The target is a polyhydroxyalkanoic acid system protein from Gammaproteobacteria.

Target sequence: MTRITIERSHNLGIEEARQRAQVLADRLSSQYDVRCSWNGDCLEFKRSGADGRIEVGDDSVRVELKLGLLLSALGSTIRREIENTLDKSLQA

Starting nanobody, numbered sequentially along the chain: QVQLVESGGGLVQAGGSLRLSCAASGITIGDSDVGWYRQAPGKERELVAGILSGRRILYYADSVKGRFTISRDNAKNTVYLQMNSLKPEDTAVYYCAAESSYSESFDYWGQGTQVTVSS

Folding the sequences together gives this model.
Amino acid sequence: MTRITIERSHNLGIEEARQRAQVLADRLSSQYDVRCSWNGDCLEFKRSGADGRIEVGDDSVRVELKLGLLLSALGSTIRREIENTLDKSLQA
Amino acid sequence: QVQLVESGGGLVQAGGSLRLSCAASGITIGDSDVGWYRQAPGKERELVAGILSGRRILYYADSVKGRFTISRDNAKNTVYLQMNSLKPEDTAVYYCAAESSYSESFDYWGQGTQVTVSS
């Protein structure tokens, strides 16, 4: 079992940051077949073997994932993909 | 009363091929994450290949990339592992395992099938 936490700062403001978080969620949904839904400023996503959320703030975005045994084998790949997507999405 | 039954193992010369099958009953294999694991004597069990529910992501251990292919046939409720260009280092008992919910362990395991690769 693997837990992943990734945090990035931004200067976009919360409205734009929410839109950029949706880009990450869309990529994860397409690639890993997850279901996503907003709960306040937190975008939650789930699938069999994975559970996560994207917390959006005025100046930061934080991604938290819990991975089951099979997806834990992809943990470093998943971390790298999320980091790359966040770095691209949060560009001003 | 979930069962996973592996078959297709055996003795094969290096360079040969085998196709392993994991037939499932009591669960719908297409709704599960399924992994093939192997364990050689004196070694820890290692994940060899994985197929996720929804069929979008395939995992392969570096030692088998390009030689092994995992696939699923939902109509037969079966997952396969095609093993090509086999090496003596691939000798192990091969197990399939299925996980249908978030868990720290797989929910179901097969009994295993022996693969022996001779030089």

All structures and outcomes here were predicted by computer rather than measured, and real binding may differ.

## Step 1: E99F and S101I

The first swaps, E99F and S101I, were in the binder's CDR3. The starting design had no reliable pose, so neither old residue had known partners. Relative to this first reference, the variant was predicted to be an equivalent binder. It too could not be placed, so the added hydrophobic bulk had apparently supplied no anchor. The starting design remained the reference.

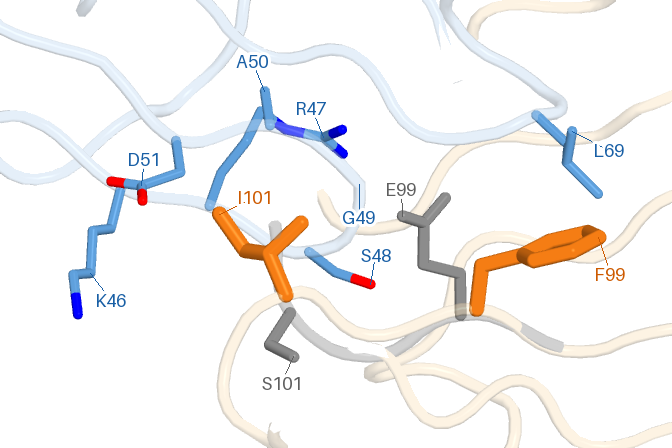
S101I and E99F near target K46 to D51 and L69, with the old binder laid onto the new pose, old side chains gray, new ones orange and target residues blue. Dashes in these pictures mark polar contacts in a single prediction; the text follows the consensus of the predictions, so the two can differ.

## Step 2: F106V and D107Y

F106V and D107Y changed CDR3 residues that likewise had no assignable contacts. With these swaps, predicted engagement with the target was enhanced, and the variant became the reference. A pose emerged in which Y107 lay against the target's G68 and L69 and hydrogen-bonded to the L69 backbone. Tyrosine plausibly suited this loop by offering both a nonpolar ring and a polar tip. V106 made no lasting contact, though it may have helped indirectly.

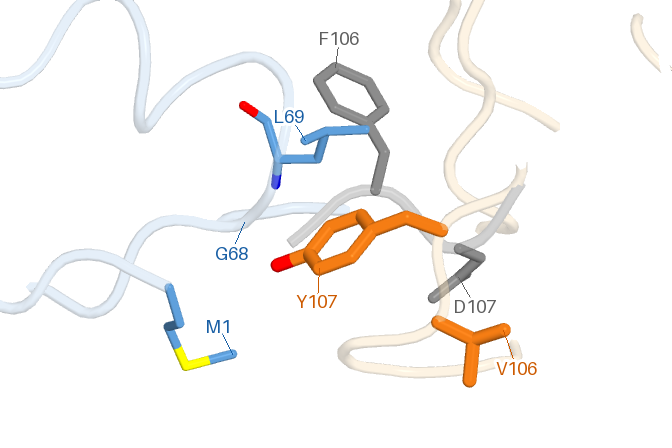
D107Y and F106V near target G68 and L69, with the old binder laid onto the new pose.

## Step 3: G50I, I51V, L52W and E99R

G50I, I51V and L52W in CDR2 came with E99R in CDR3. G50 and I51 had grazed the target's L70, and L52 its Y32 and R47, while E99 had rested on its G68 and bonded to its L69 backbone. On this prediction, the swaps made binding far weaker, and they were dropped. No dependable pose survived. The larger side chains may have crowded the site, or arginine may have been repelled by the target's R47.

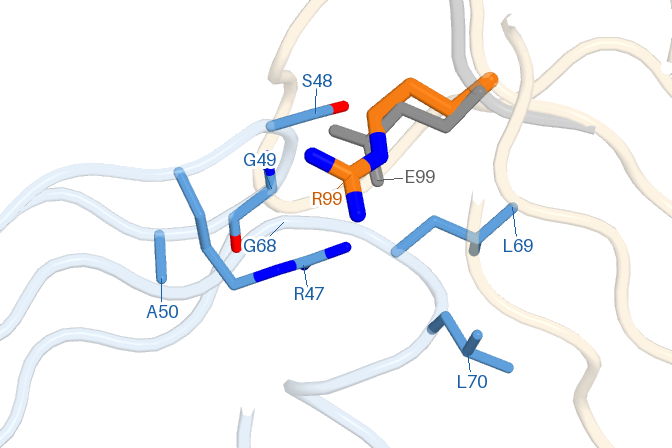
E99R near target R47, S48 and G68 to L70, with the variant laid onto the earlier pose.

## Step 4: R56N and L58I

R56N and L58I were both in CDR2. R56 had brushed the target's S30 and D33, and L58 had sat against its L70, L71 and L74. Predicted affinity stood about level with that of the reference, which was retained. Neither new residue held a contact, but the binder shifted so that L52 met the target's L70 and L71, and Y59 its A73. One set of hydrophobic contacts seemingly replaced another.

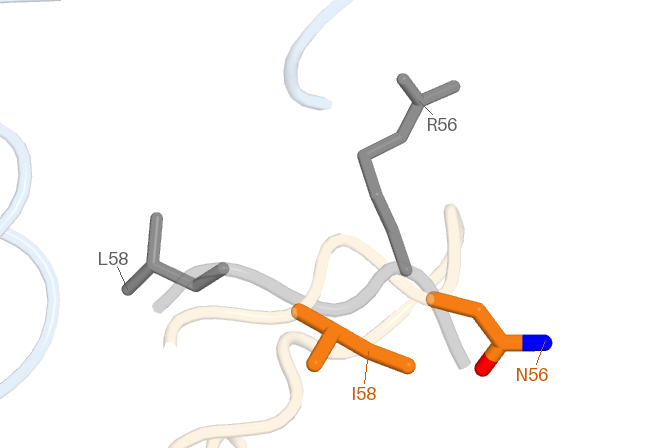
L58I and R56N, with the old binder laid onto the new pose and no target residue near enough to draw.

## Step 5: L52Y and E99L

L52Y replaced the leucine skimming the target's Y32 and R47, and E99L the glutamate at its G68 and L69. Modelled binding far surpassed that of the reference, and this variant took its place.

The pose moved. Y52 settled against the target's L70, L71 and L74, displacing binder L58 from that role, and hydrogen-bonded to the L70 backbone. L99 lay against the target's S48. The backbones of binder S53 and R55 bonded to the target's R47 and Q31 respectively, and I57 also met Q31. Tyrosine probably suited a leucine patch with an accessible backbone, while leucine at 99 may have avoided burying a charge. Their shares could not be separated.

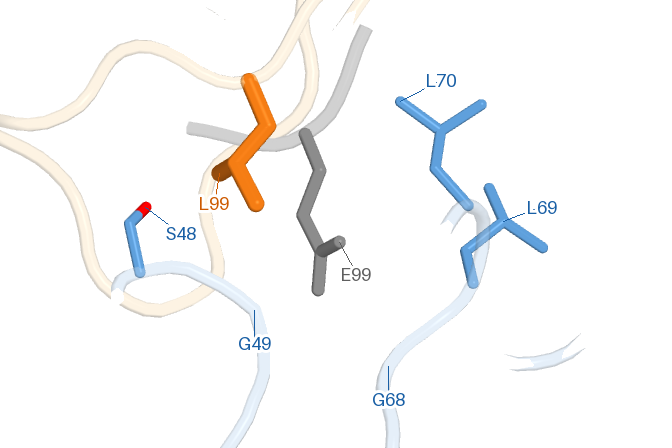
E99L near target S48, G49 and G68 to L70.

## Step 6: R55N and Y107G

R55N changed the residue pairing backbones with the target's Q31, and Y107G removed the ring covering its L69 and L70. Relative to the reference, the swaps made a far poorer predicted binder and were discarded. N55 kept the Q31 contacts, but G107 held none. Binder S53, I57 and E104 also lost contacts, with the target's R47, L74 and K46 respectively. Losing the tyrosine was the likelier cause, since a backbone bond depends little on its side chain.

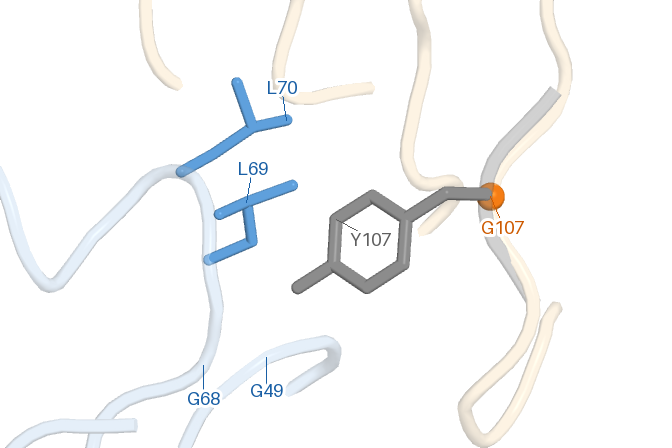
Y107G near target G49 and G68 to L70.

## Step 7: Y52H, L99I, S100K and Y107I

Y52H and Y107I replaced the tyrosines on the target's leucines, while L99I and S100K changed two residues touching its S48. Expected engagement was severely impaired, so the reference stayed. The variant could not be placed reliably. Neither histidine nor isoleucine reproduces tyrosine's reach, and lysine added positive charge near the target's K46 and R47; any of these could have contributed.

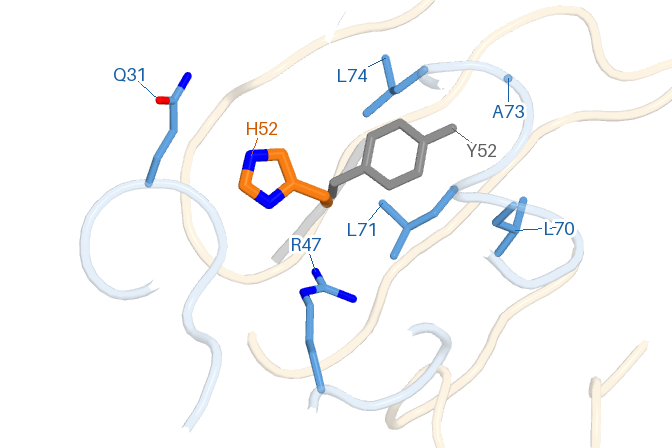
Y52H near target L70, L71 and L74, with the variant laid onto the earlier pose.

## Step 8: Y52M, G54Y, R55E and Y59M

Y52M, G54Y, R55E and Y59M all fell in CDR2. Y52 and Y59 had covered the target's helical patch from L70 to L74, G54 had grazed its Q31 and D33, and R55 had bonded to its Q31. The prediction made binding much weaker, and none was kept. No convincing pose remained. Flexible methionines may have been poor substitutes for flat rings, and replacing glycine may have strained the loop.

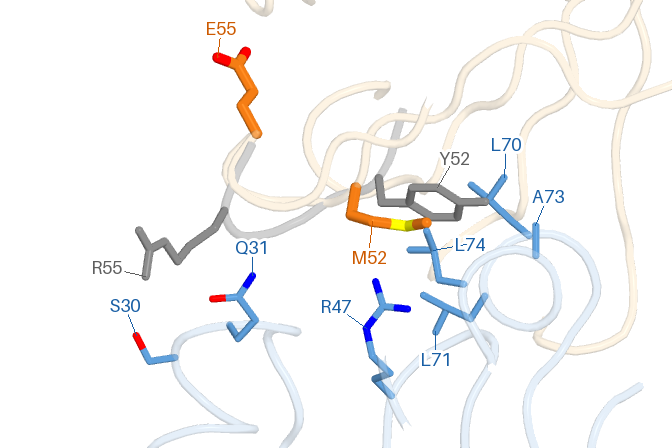
Y52M and R55E near target Q31, L70, L71 and L74.

## Step 9: D33F and S53Y

D33F in the binder's CDR1 and S53Y in CDR2 altered two partners of the target's R47, one through a salt bridge and one through its backbone. Computed affinity stood far below that of the reference, which was unchanged. The pose became uncertain, plausibly because the arginine lost its countercharge while gaining two bulky neighbours.

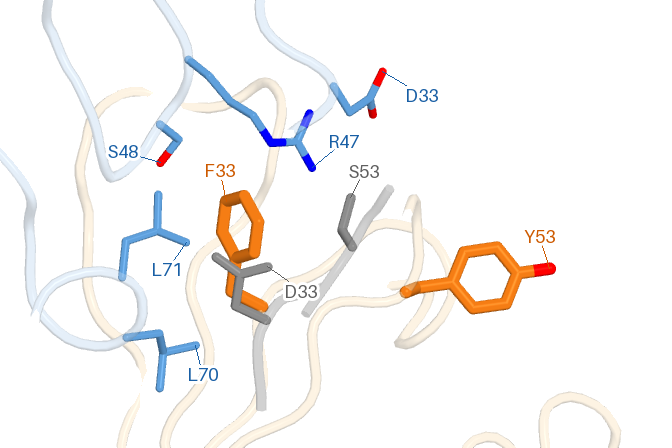
D33F and S53Y near target D33, R47 and L70.

## Step 10: Y59N and S103D

Y59N replaced the ring on the target's A73 and L74, and S103D a CDR3 serine whose backbone bonded to its S48. Predicted binding trailed the reference by a wide margin, and the pair was set aside. No pose could be trusted. Small, polar asparagine would cover that hydrophobic surface poorly, although this step could not assign the loss to either swap.

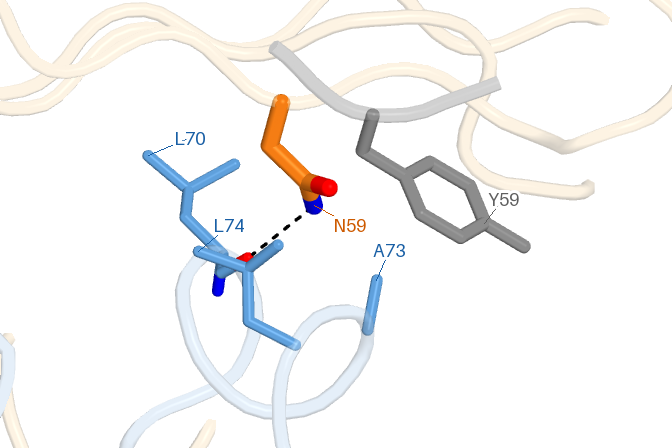
Y59N near target L70, A73 and L74.

## Step 11: Y52F, Y59D, S100H and S101R

Y52F and Y59D changed the tyrosines on the target's L70 to L74 patch. S100H and S101R changed serines that had bonded to and brushed its S48, respectively. The variant was modelled as a far poorer binder than the reference and went no further. It had no settled pose. Aspartate against nonpolar residues and arginine near a basic strand were both plausible liabilities.

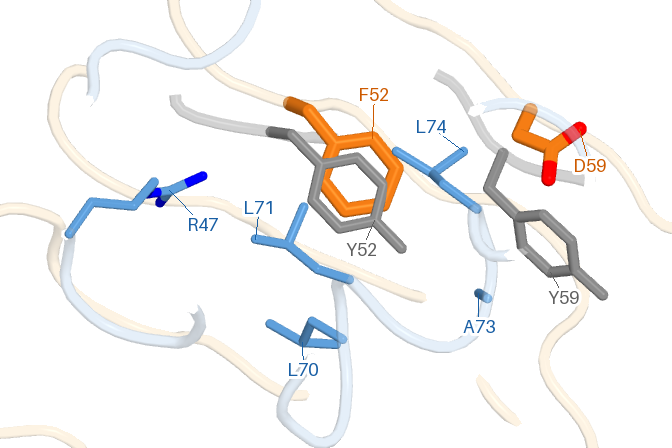
Y52F and Y59D near target L70, L71, A73 and L74.

## Step 12: Y52L, G54N, L99S and Y107F

Y52L and Y107F replaced the tyrosines bonded to the target's L70 and L69 backbones. G54N lay by its Q31 and D33, and L99S at its S48. With these swaps, predicted engagement was heavily impaired, leaving the reference in place. The binder could not be positioned with confidence. Both tyrosine hydroxyls were gone, as was the nonpolar bulk at 99, so several supports may have failed together.

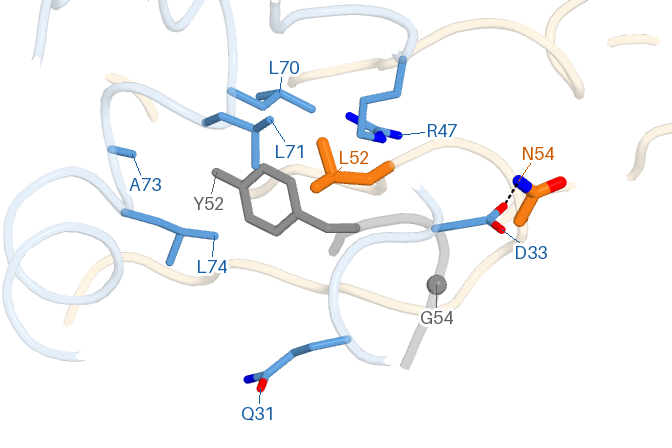
Y52L and G54N near target Q31, D33, L70 and L71.

## Step 13: Y52F and L99Q

Y52F removed the hydroxyl from the ring bonded to the target's L70, and L99Q put a polar residue against its S48. On this prediction, binding became far weaker, and the swaps were not adopted. F52 still covered the target's leucines but lacked the hydrogen bond, and Q99 only skimmed its S48, G49 and L70. Binder S103 and E104 lost their bonds to the target's S48, K46 and G49, suggesting that leucine at 99 had helped seat CDR3.

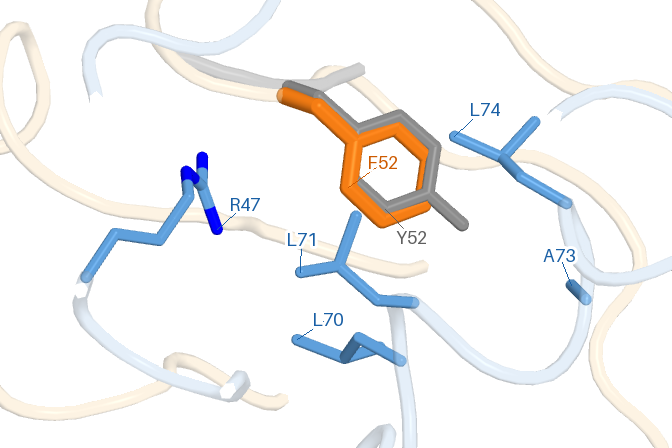
Y52F near target L70, L71 and L74.

## Step 14: S53N and S100Y

S53N and S100Y enlarged serines whose backbones bonded to the target's R47 and S48, respectively. Predicted affinity stood below that of the reference, which was kept. Both bonds persisted, but binder S103 and E104 lost their backbone bonds to the target's S48 and G49. The larger side chains, perhaps especially Y100, may have nudged CDR3 out of alignment.

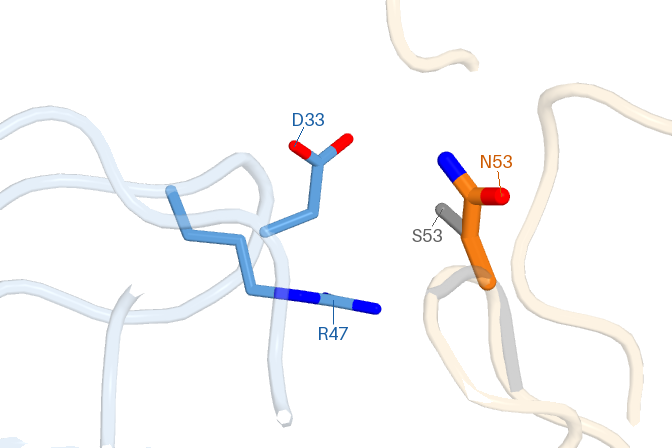
S53N near target D33 and R47.

## Step 15: L99I, S100G, S103D and E104S

L99I, S100G, S103D and E104S all lay in CDR3. The first three old residues had touched the target's S48, while E104 had formed a salt bridge with its K46 and paired backbones with its G49. Modelled binding surpassed that of the reference, and the variant became the new reference.

I99 and G100 kept their S48 contacts. D103 retained its backbone bond, formed a salt bridge with the target's R35 and lay against its K46 and R47. S104 gave up the K46 bridge but bonded to both S48 and G49 of the target. Binder S53 and G54 gained bonds to the target's D33, and Y107 reached its G68, although I57 left its L74. Moving the negative charge to 103 probably suited this basic surface. S103D had also appeared in step 10, which suggests that either Y59N caused that loss or aspartate needed these new neighbours.

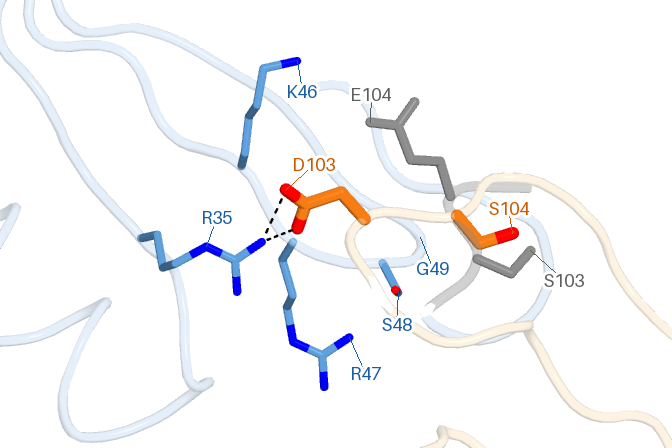
E104S and S103D near target R35 and K46 to G49.

## Step 16: I99V, D103N, S104N and Y107G

I99V, D103N and S104N changed residues gathered around the target's S48, including the partner of its R35. Y107G removed the ring on its G68 to L70. Relative to the reference, this made a much poorer predicted binder, and it was dropped. V99 bonded to the target's S48 and met its L69 and L70, N104 bonded to its G49, A50 and D51, and binder L47 reached its L70. However, N103 held no contact and G107 only grazed the target's L69. The new contacts apparently could not replace the charge and the ring.

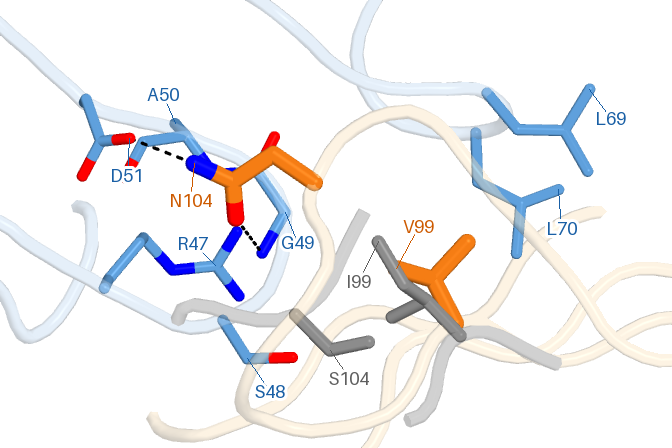
S104N and I99V near target S48 to D51, L69 and L70, with the old binder laid onto the new pose.

## Step 17: Y52F and Y59F

Y52F and Y59F removed the hydroxyls from the two rings on the target's L70 to L74 patch. Expected engagement was impaired, so both tyrosines stayed. The phenylalanines kept the same packing partners, and the only contact lost was the bond from position 52 to the target's L70 backbone. That bond was the likeliest explanation, though Y59F may have contributed.

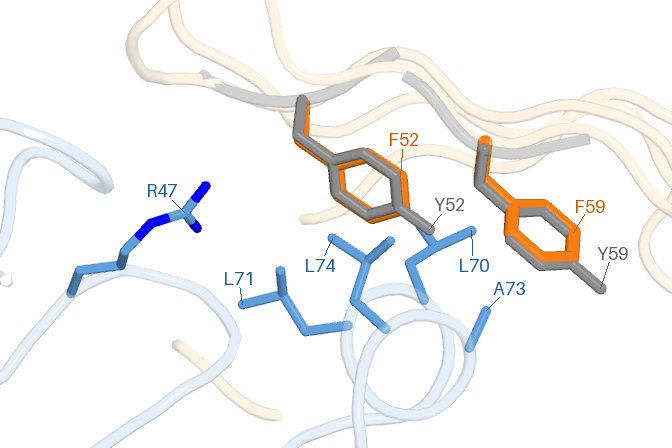
Y52F and Y59F near target L70, L71, A73 and L74.

## Step 18: G35Q and Y107L

G35Q enlarged a CDR1 glycine that grazed the target's L70, and Y107L replaced the tyrosine on its G68 to L70. The prediction made binding far weaker, and the reference stood. No reliable pose remained. Glutamine may have taken space the target's L70 needed, and leucine could not supply tyrosine's hydrogen bond.

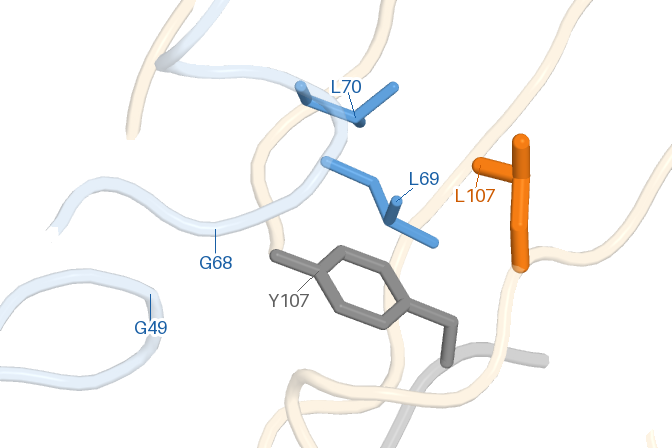
Y107L near target G49 and G68 to L70.

## Step 19: I29V and I99L

I29V shortened a CDR1 residue with no lasting target contact, and I99L reshaped the side chain against the target's S48. Computed affinity stood below that of the reference, and neither swap was kept. V29 remained out of contact and L99 still met S48, but binder G100 lost its bond to that serine and Y107 left the target's G68. Isoleucine's branching may have positioned CDR3 better, though an indirect effect of I29V could not be excluded.

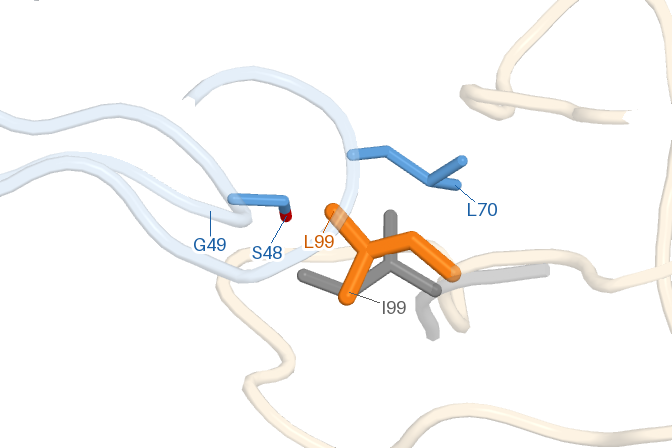
I99L near target S48, G49 and L70.

## What the target wants

The best design came from step 15 and was predicted to bind far better than the start, with a confident interface. It carried L52Y, E99I, S100G, S103D, E104S, F106V and D107Y.

Final sequence: QVQLVESGGGLVQAGGSLRLSCAASGITIGDSDVGWYRQAPGKERELVAGIYSGRRILYYADSVKGRFTISRDNAKNTVYLQMNSLKPEDTAVYYCAAIGSYDSSVYYWGQGTQVTVSS

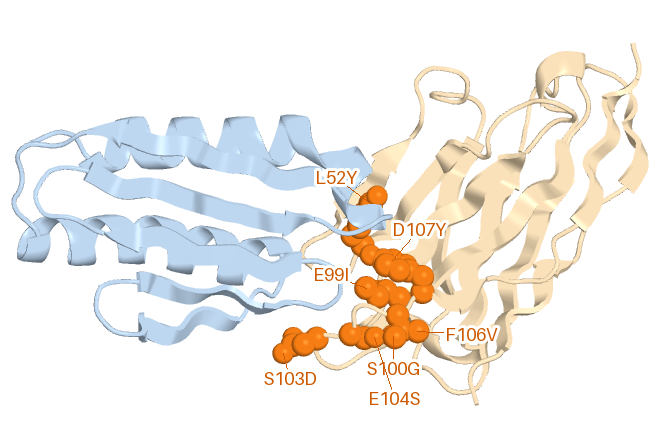
The whole final complex, with the target pale blue, the binder pale orange and side chains that differ from the start as orange spheres.

The predictions favored aromatic cover for the target's hydrophobic stretch from L69 to L74. Binder positions 52 and 107 did best as tyrosines, which both packed there and bonded to the target's backbone. Y59 covered the target's A73 and L74, while framework Y37 and W109 met its L69.

Along the target's basic strands and S48 loop, the predictions favored acidic side chains at binder 33 and 103, facing R47 and R35 respectively. They also favored a nonpolar residue at 99, preferably isoleucine, and small residues at 100 and 104, whose backbones bonded to the loop. Binder S53, G54, R55 and I57 secured the edge formed by the target's Q31 to D33.

The predictions argued against losing the tyrosines or those acidic partners, placing polar residues at 59 or 99, adding positive charge at 99 to 101, and enlarging binder positions 35, 53, 54 or 100. Because every step combined swaps, these preferences were inferred from groups of changes rather than established one residue at a time.